Interviewer: The target is a 4-oxalocrotonate tautomerase-like domain-containing protein from Enterococcus, possibly just one domain of it: MPHVSVKLYPGRSKEVKQAFAEKLQDFVVQELGCEPNVVSVSFKEIDAEKWKDVIVDEIAGEETYIDADF

The starting design is an antibody Fv: VH: QVQLVQSGGEVKKPGASVKVSCKASGYTFTSYYISWVRQAPGQGLEWMGWINANSGYTNYEQKFQGRVTMTTDTSTGTAYMELRSLTSDDTAVYYCARNHYDEETGMINFALAVWGQGTTVTVSS VL: DIQLTQSPDSLAVSLGERATINCKSSQSLLLSANGYNQLAWYQQKPGQPPKLLIYWGSTRASGVPDRFSGSGSGTDFTLTISSLQAEDVAVYYCQQYRSLPYTFGGGTKVDIK

Folding the sequences together gives this model.
Amino acid sequence: MPHVSVKLYPGRSKEVKQAFAEKLQDFVVQELGCEPNVVSVSFKEIDAEKWKDVIVDEIAGEETYIDADF
Amino acid sequence: QVQLVQSGGEVKKPGASVKVSCKASGYTFTSYYISWVRQAPGQGLEWMGWINANSGYTNYEQKFQGRVTMTTDTSTGTAYMELRSLTSDDTAVYYCARNHYDEETGMINFALAVWGQGTTVTVSS
Amino acid sequence: DIQLTQSPDSLAVSLGERATINCKSSQSLLLSANGYNQLAWYQQKPGQPPKLLIYWGSTRASGVPDRFSGSGSGTDFTLTISSLQAEDVAVYYCQQYRSLPYTFGGGTKVDIK
Repeated sequence: MPHVSVKLYPGRSKEVKQAFAEKLQDFVVQELGCEPNVVSVSFKEIDAEKWKDVIVDEIAGEETYIDADF
Repeated sequence: QVQLVQSGGEVKKPGASVKVSCKASGYTFTSYYISWVRQAPGQGLEWMGWINANSGYTNYEQKFQGRVTMTTDTSTGTAYMELRSLTSDDTAVYYCARNHYDEETGMINFALAVWGQGTTVTVSS
Repeated sequence: DIQLTQSPDSLAVSLGERATINCKSSQSLLLSANGYNQLAWYQQKPGQPPKLLIYWGSTRASGVPDRFSGSGSGTDFTLTISSLQAEDVAVYYCQQYRSLPYTFGGGTKVDIK
């Protein structure tokens, strides 16, 4: 039952996000072998001035496998 | 009794289009992908693309990009493949096939476990 | 694109003897995320659709006789029929599903000698 939660800046269209979500679902199925119907993808748009605070709170207590400079 | 039943064979003239149906039964249609594979007379198997029955998202082999459209109707559990601008090189048997579910691991993979009976499309002047 | 090369193109084997079919991939088919090779073997008899025999390189599909076995890893794969039966006369295909577009080998025709 994987869920992919994507945080990004505002500005991309619904169509761009939908196409990206579909590719993410297919990728999760390919790599992890889960059925497509149990993979969900959501987007949360976060303004740039709030980015650091929101992301730090969200990943607090999680194991980060790939770090970013932000 | 997982089953894929395809529409009947067709004879077409060059330049026409064909739309083949593939009715699925015996499983949850939206949990799988449907691939389309064709075979020209006396030739090997050629993968054309797949459709994710959950999202409707497709992936086509490059030589068919722009000529093929794969769709599903989830209310009937039916997949469709339409091939346009037919030439004699498109004469083949067209198969639909569903990907594999491994009961022991609970994982799917993209081996083609269930095949339709095939639809012969003949393109002649 | 990943190329699959099957050998031989055709093979004649006496009833009860071993048949060996090879499939070589231009790139590794191992998926590191799950540890399985993304390679299948199919049997096709005249006038019939293909039938899945082996997936993940070596796992026998349900209902397939145990005389069929798959082996190999990475780029080199083998389908073995340990004791050929009359009903095994067919064309055999390998197929990779590691990377899009998915591709088939050219096929190996197996006949009784």

How does it sit?

Designer: Against a helix and the following loop. Every structure and binding effect here is predicted by computation, not measured. H: and L: mark the heavy and light chains, each numbered sequentially, and unprefixed residues are the target's.

H:Tyr33, H:Trp50, H:Asn52 and H:Asn54 gather around Gln25 and Asp26. From CDR-H3, H:Ile108 and H:Phe110 cover Val29, while L:Leu31 and L:Ala33 rest on Glu31.

Interviewer: The first mutant combines H:Thr30→Asp and H:Asn99→Gly. The threonine grazes Pro36 and Asn37, and the asparagine has no lasting target contact.

Designer: It is a large predicted gain and becomes the parent, the design that further replacements build on. H:Asp30 hydrogen-bonds to Asn37, whose amide suits a carboxylate, and L:Tyr102 gains a bond to Gln30, though H:Asn52 loses its bond to Asp26. H:Gly99 makes no steady contact but may reshape CDR-H3. Neither replacement can be credited alone.

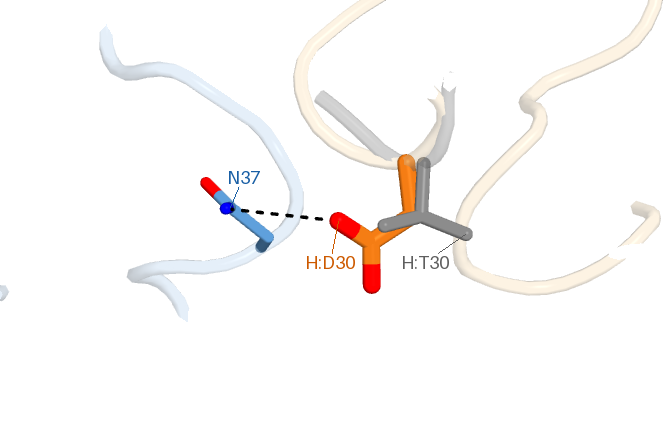
H:Thr30→Asp beside Asn37, with the old side chain gray, the new one orange and the target blue. Dashes in these pictures mark polar contacts in a single prediction; the text counts only contacts that most of the models share.

Interviewer: What about H:Ile108→Ser? The isoleucine lies against Val29 and Gly33 through Glu35, with a backbone hydrogen bond to Gly33.

Designer: That ranks far worse, and no reliable binding pose emerges. A small polar side chain probably cannot fill this hydrophobic spot.

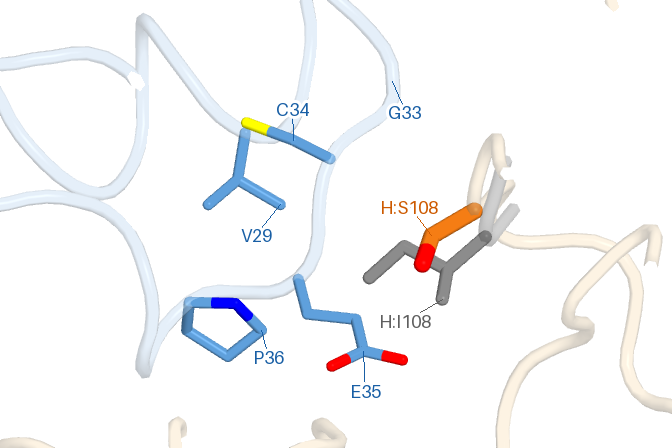
H:Ile108→Ser with Val29 and Gly33 through Pro36.

Interviewer: L:Arg98→Gly changes a CDR-L3 residue with no consistent hold on the target.

Designer: It is computed to be unfavorable. The glycine stays clear of the target too, and H:Asp30 loses its bond to Asn37. Contacts explain little here, though losing a positive charge facing an acidic surface might matter.

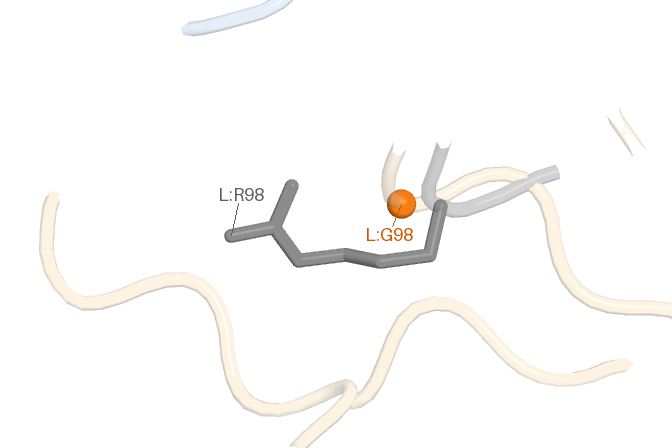
L:Arg98→Gly, with no target residue near enough to draw.

Interviewer: And H:Tyr57→Ser, where the ring leans on Glu22, Lys23 and Asp26?

Designer: This mutant ranks better and takes over as the parent. H:Ser57 hydrogen-bonds to Asp26, and H:Asn52 regains its own bond there, although the recent bonds to Asn37 and Gln30 lapse. The carboxylate seems better served by small donors than by a ring.

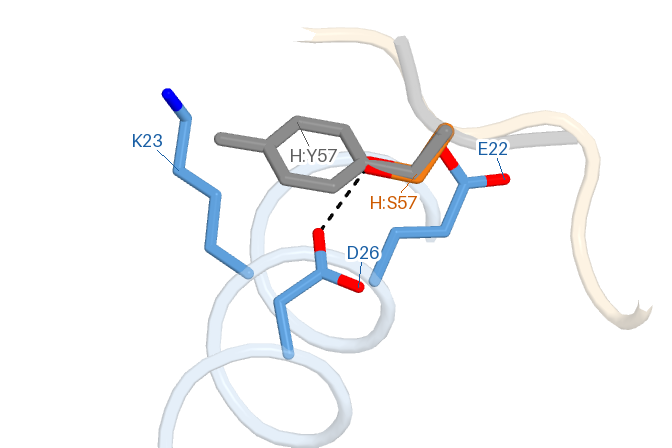
H:Tyr57→Ser near Glu22, Lys23 and Asp26.

Interviewer: H:Tyr32→Lys replaces a residue that only brushes Pro36.

Designer: The predicted loss is large, with no trustworthy pose. So faint a contact cannot explain it; perhaps the ring supports the antibody's own loops.

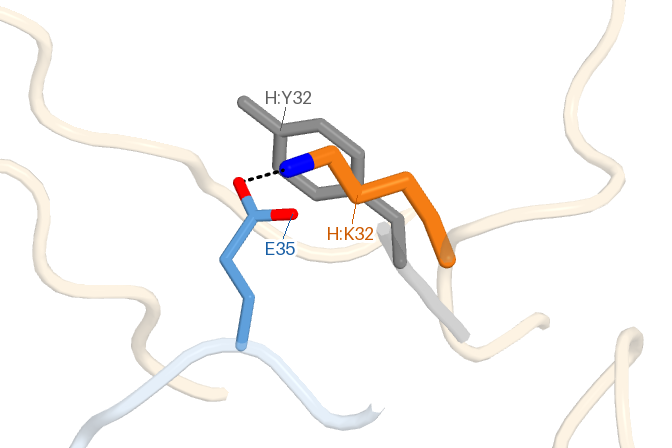
H:Tyr32→Lys near Glu35.

Interviewer: How does H:Ile108→Phe fare? In this parent the isoleucine contacts Val29, Cys34 and Glu35, and its backbone bonds to Gly33.

Designer: It is computed to be strongly unfavorable. Phenylalanine keeps Val29, Glu35 and the backbone bond but loses Cys34. L:Ala33 also leaves Glu31, which pairs with L:Arg98 instead. Shape apparently matters as well as hydrophobicity.

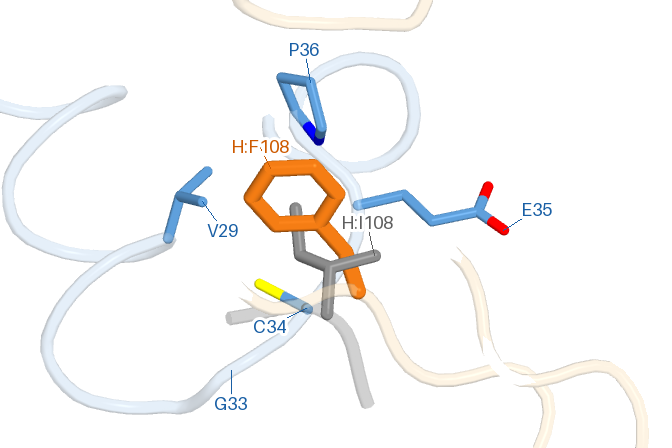
H:Ile108→Phe with Val29 and Gly33 through Pro36.

Interviewer: Take H:Ser31→Ala with L:Ala33→Leu. The serine hydrogen-bonds to Asn37, and the alanine touches Glu31.

Designer: The ranking is essentially unchanged, so the parent stays. H:Ala31 meets Glu35, L:Leu33 reaches Leu32 as well as Glu31, and H:Asp30 takes up the bond to Asn37. That handover may compensate, or the two replacements may cancel.

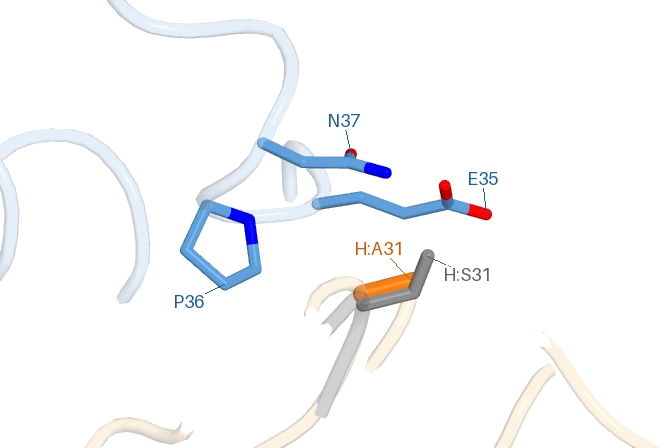
H:Ser31→Ala beside Glu35, Pro36 and Asn37.

Interviewer: What happens with H:Phe110→Asp, whose ring covers Val29 and Gln30?

Designer: It ranks much worse, and the complex cannot be placed with confidence. This likely strips cover from Val29 and brings negative charge to an already acidic helix.

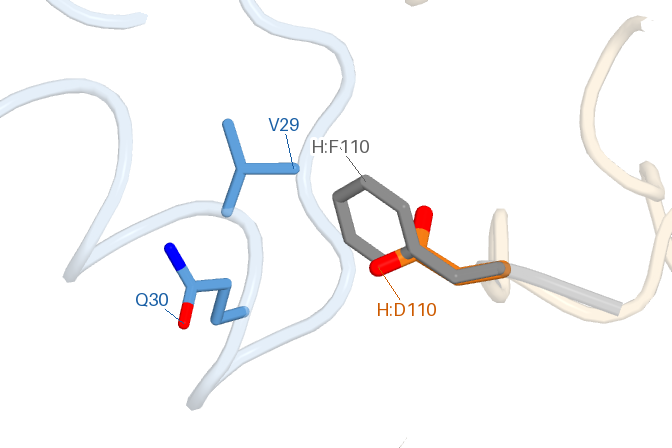
H:Phe110→Asp overlaid on the parent's pose, with Val29 and Gln30.

Interviewer: Now H:Ile108→Phe comes with L:Asn34→Tyr. The isoleucine holds Val29 and the Gly33 loop, while the asparagine skims Glu31.

Designer: Together they give a predicted loss. H:Phe108 again misses Cys34, while L:Tyr34 settles against Leu32 and L:Tyr97 gains a backbone hydrogen bond with Gln30. The loss is milder than with phenylalanine alone, so the tyrosine may recover some ground.

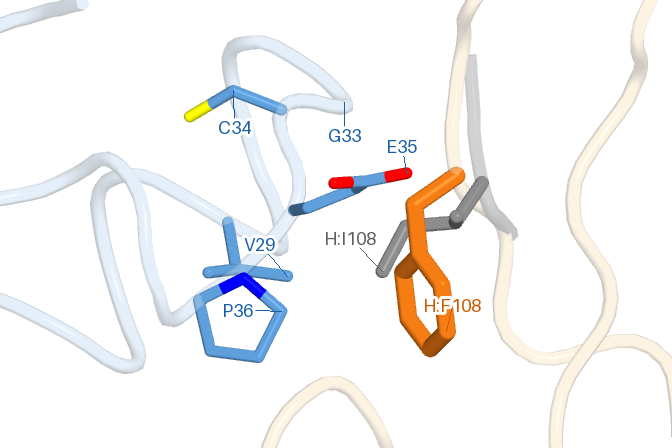
H:Ile108→Phe in the paired mutant, with Val29 and Gly33 through Pro36.

Interviewer: Consider H:Asn54→Gly plus H:Tyr101→Lys. The asparagine bonds to Gln25 and lies against Pro36 and Asn37; the tyrosine hardly reaches Glu35.

Designer: The pair is computed to be highly unfavorable. H:Lys101 forms a salt bridge with Glu35, but H:Gly54 holds nothing steadily, and H:Tyr33 slips off Pro36. An exposed salt bridge may be poor compensation, though the two effects cannot be separated.

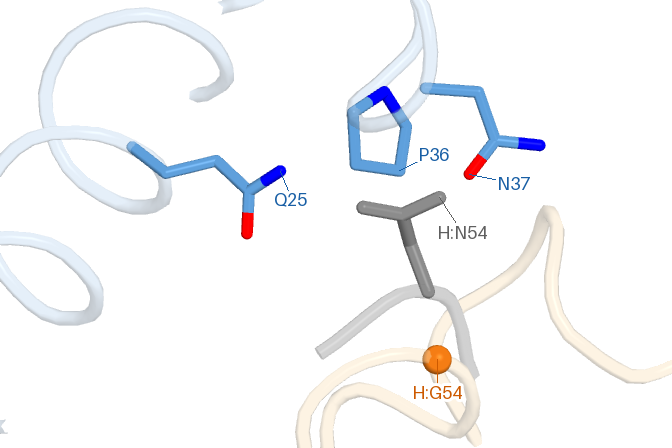
H:Asn54→Gly with Gln25, Pro36 and Asn37.

Interviewer: H:Ser55→Trp alters a residue resting on Glu22.

Designer: A large predicted loss follows, without a dependable pose. The indole is probably too bulky for this CDR-H2 turn beside the helix.

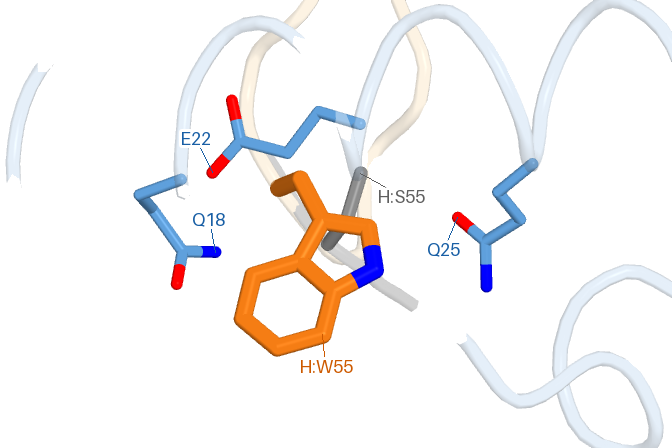
H:Ser55→Trp near Gln18, Glu22 and Gln25.

Interviewer: What of H:Asp30→Met with H:Ile108→Ala? The aspartate currently just grazes Pro36 and Asn37, and the isoleucine spans Val29 and the Gly33 loop.

Designer: That mutant ranks far worse. H:Met30 finds no stable partner. H:Ala108 keeps Glu35 and the backbone bond but loses Val29 and Cys34. Lost packing would fit the other results at H:108, although methionine may contribute.

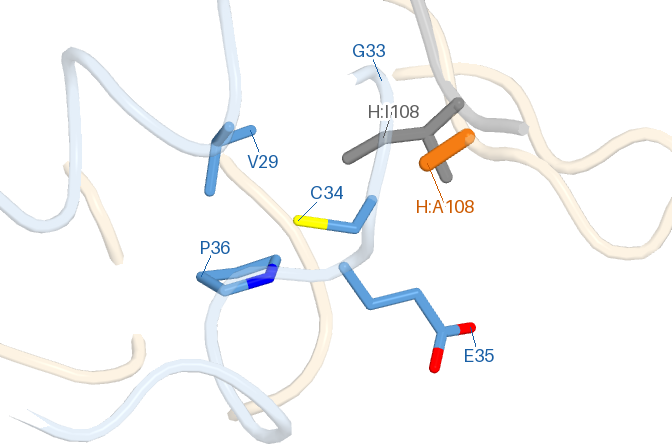
H:Ile108→Ala with Val29 and Gly33 through Pro36.

Interviewer: In H:Tyr33→Arg, the tyrosine hydrogen-bonds to Asp26 and presses against it, Val29 and Pro36.

Designer: The computed effect is very unfavorable, and the pose is uncertain. Arginine could in principle pair with Asp26, but presumably cannot reproduce a flat ring that packs while positioning a hydroxyl.

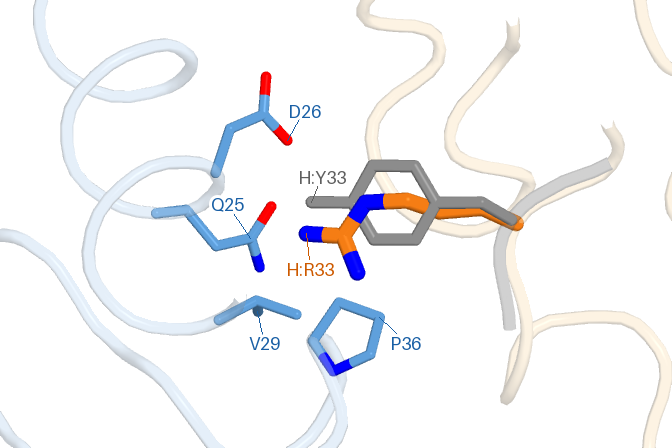
H:Tyr33→Arg overlaid on the parent's pose, with Gln25, Asp26, Val29 and Pro36.

Interviewer: How about H:Asn54→Gln and H:Met107→Trp? The asparagine bridges Gln25, Pro36 and Asn37, and the methionine lies on Gly33.

Designer: They bring a heavy predicted loss and no convincing pose. Both side chains grow, so either could crowd the interface.

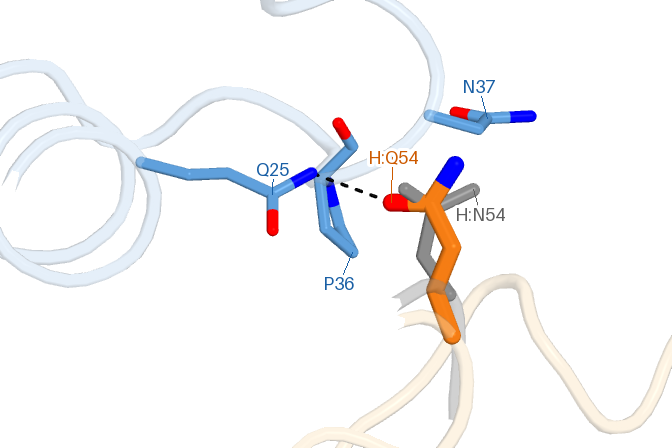
H:Asn54→Gln with Gln25, Pro36 and Asn37.

Interviewer: H:Ser31→Ile returns to the serine that bonds to Asn37.

Designer: It ranks much worse. Isoleucine merely packs against Asn37, while H:Tyr33 loses Pro36 and L:Ala33 loses Glu31. Since the alanine-containing mutant also lacks the hydroxyl yet holds level, branched bulk is the likelier problem.

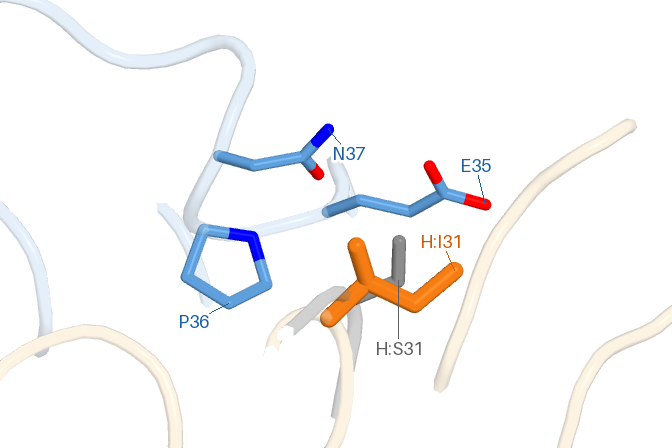
H:Ser31→Ile beside Glu35, Pro36 and Asn37.

Interviewer: And H:Tyr32→His, at the ring that brushes Pro36?

Designer: This is computed to be favorable and becomes the parent. Histidine touches Pro36 just as lightly, but H:Asp30 regains its bond to Asn37 as H:Ser31 shifts from Asn37 to Glu35. The benefit looks indirect: a smaller ring may adjust CDR-H1 while giving support that lysine cannot.

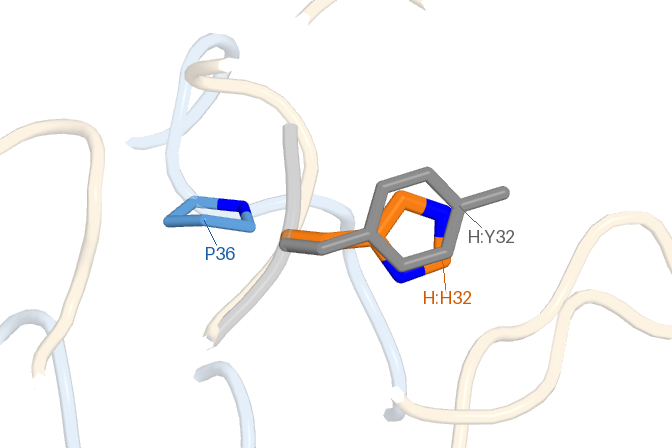
H:Tyr32→His next to Pro36.

Interviewer: H:Asn52→Leu replaces an amide that hydrogen-bonds to both Gln25 and Asp26.

Designer: The result is a large predicted loss. Leucine touches Pro36 but makes neither bond, and the bonds from H:Asn54 to Gln25 and H:Asp30 to Asn37 also disappear. A similarly sized nonpolar side chain seems to disrupt the whole polar network.

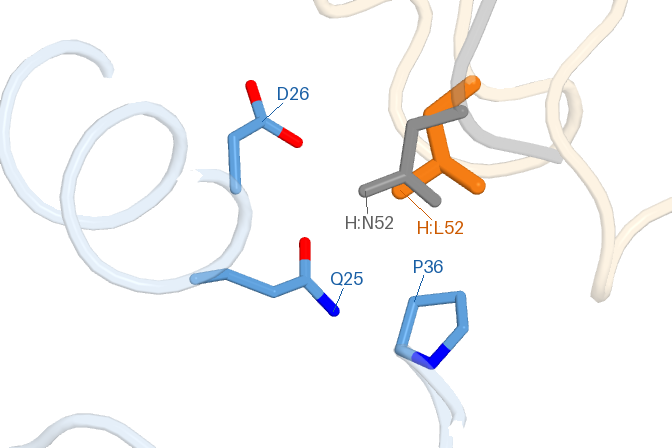
H:Asn52→Leu with Gln25, Asp26 and Pro36.

Interviewer: Which design comes out best overall?

Designer: The one carrying H:Thr30→Asp, H:Tyr32→His, H:Tyr57→Ser and H:Asn99→Gly. It ranks far better than the start, with a confidently predicted interface.

Its sequence is: VH: QVQLVQSGGEVKKPGASVKVSCKASGYTFDSHYISWVRQAPGQGLEWMGWINANSGSTNYEQKFQGRVTMTTDTSTGTAYMELRSLTSDDTAVYYCARGHYDEETGMINFALAVWGQGTTVTVSS VL: DIQLTQSPDSLAVSLGERATINCKSSQSLLLSANGYNQLAWYQQKPGQPPKLLIYWGSTRASGVPDRFSGSGSGTDFTLTISSLQAEDVAVYYCQQYRSLPYTFGGGTKVDIK

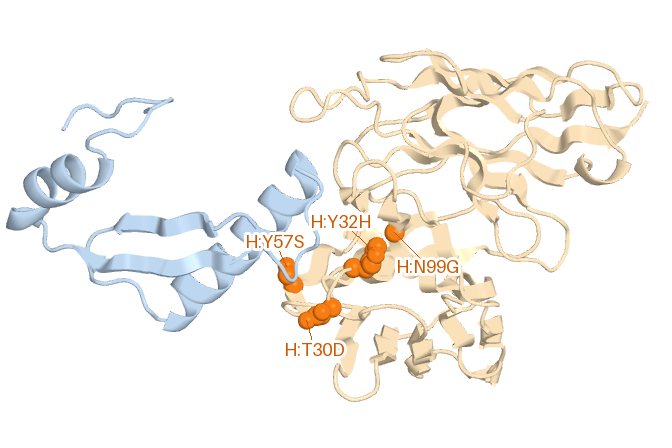
The whole final complex, with the target pale blue, the binder pale orange and side chains that differ from the start as orange spheres.

Interviewer: So what does this target want from a binder?

Designer: The predictions favor neutral hydrogen-bond donors around Gln25 and Asp26, supplied by H:Tyr33, H:Asn52, H:Asn54 and a small serine at H:57. Beside them, they favor fitted hydrophobic cover for Val29: an aromatic ring at H:110, and isoleucine at H:108, which also reaches Cys34 and bonds to Gly33 through its backbone. At the rim, they favor an acceptor for Asn37, as H:Asp30 provides, small residues at H:31 and H:55, and a compact ring at H:32.

They argue against resizing H:Ile108, putting charges in place of the rings at H:32, H:33 or H:110, making H:52 nonpolar, or stripping L:Arg98. Although the surface is acidic, every mutant that adds a lysine or arginine ranks worse, so fit appears to count for more than added positive charge.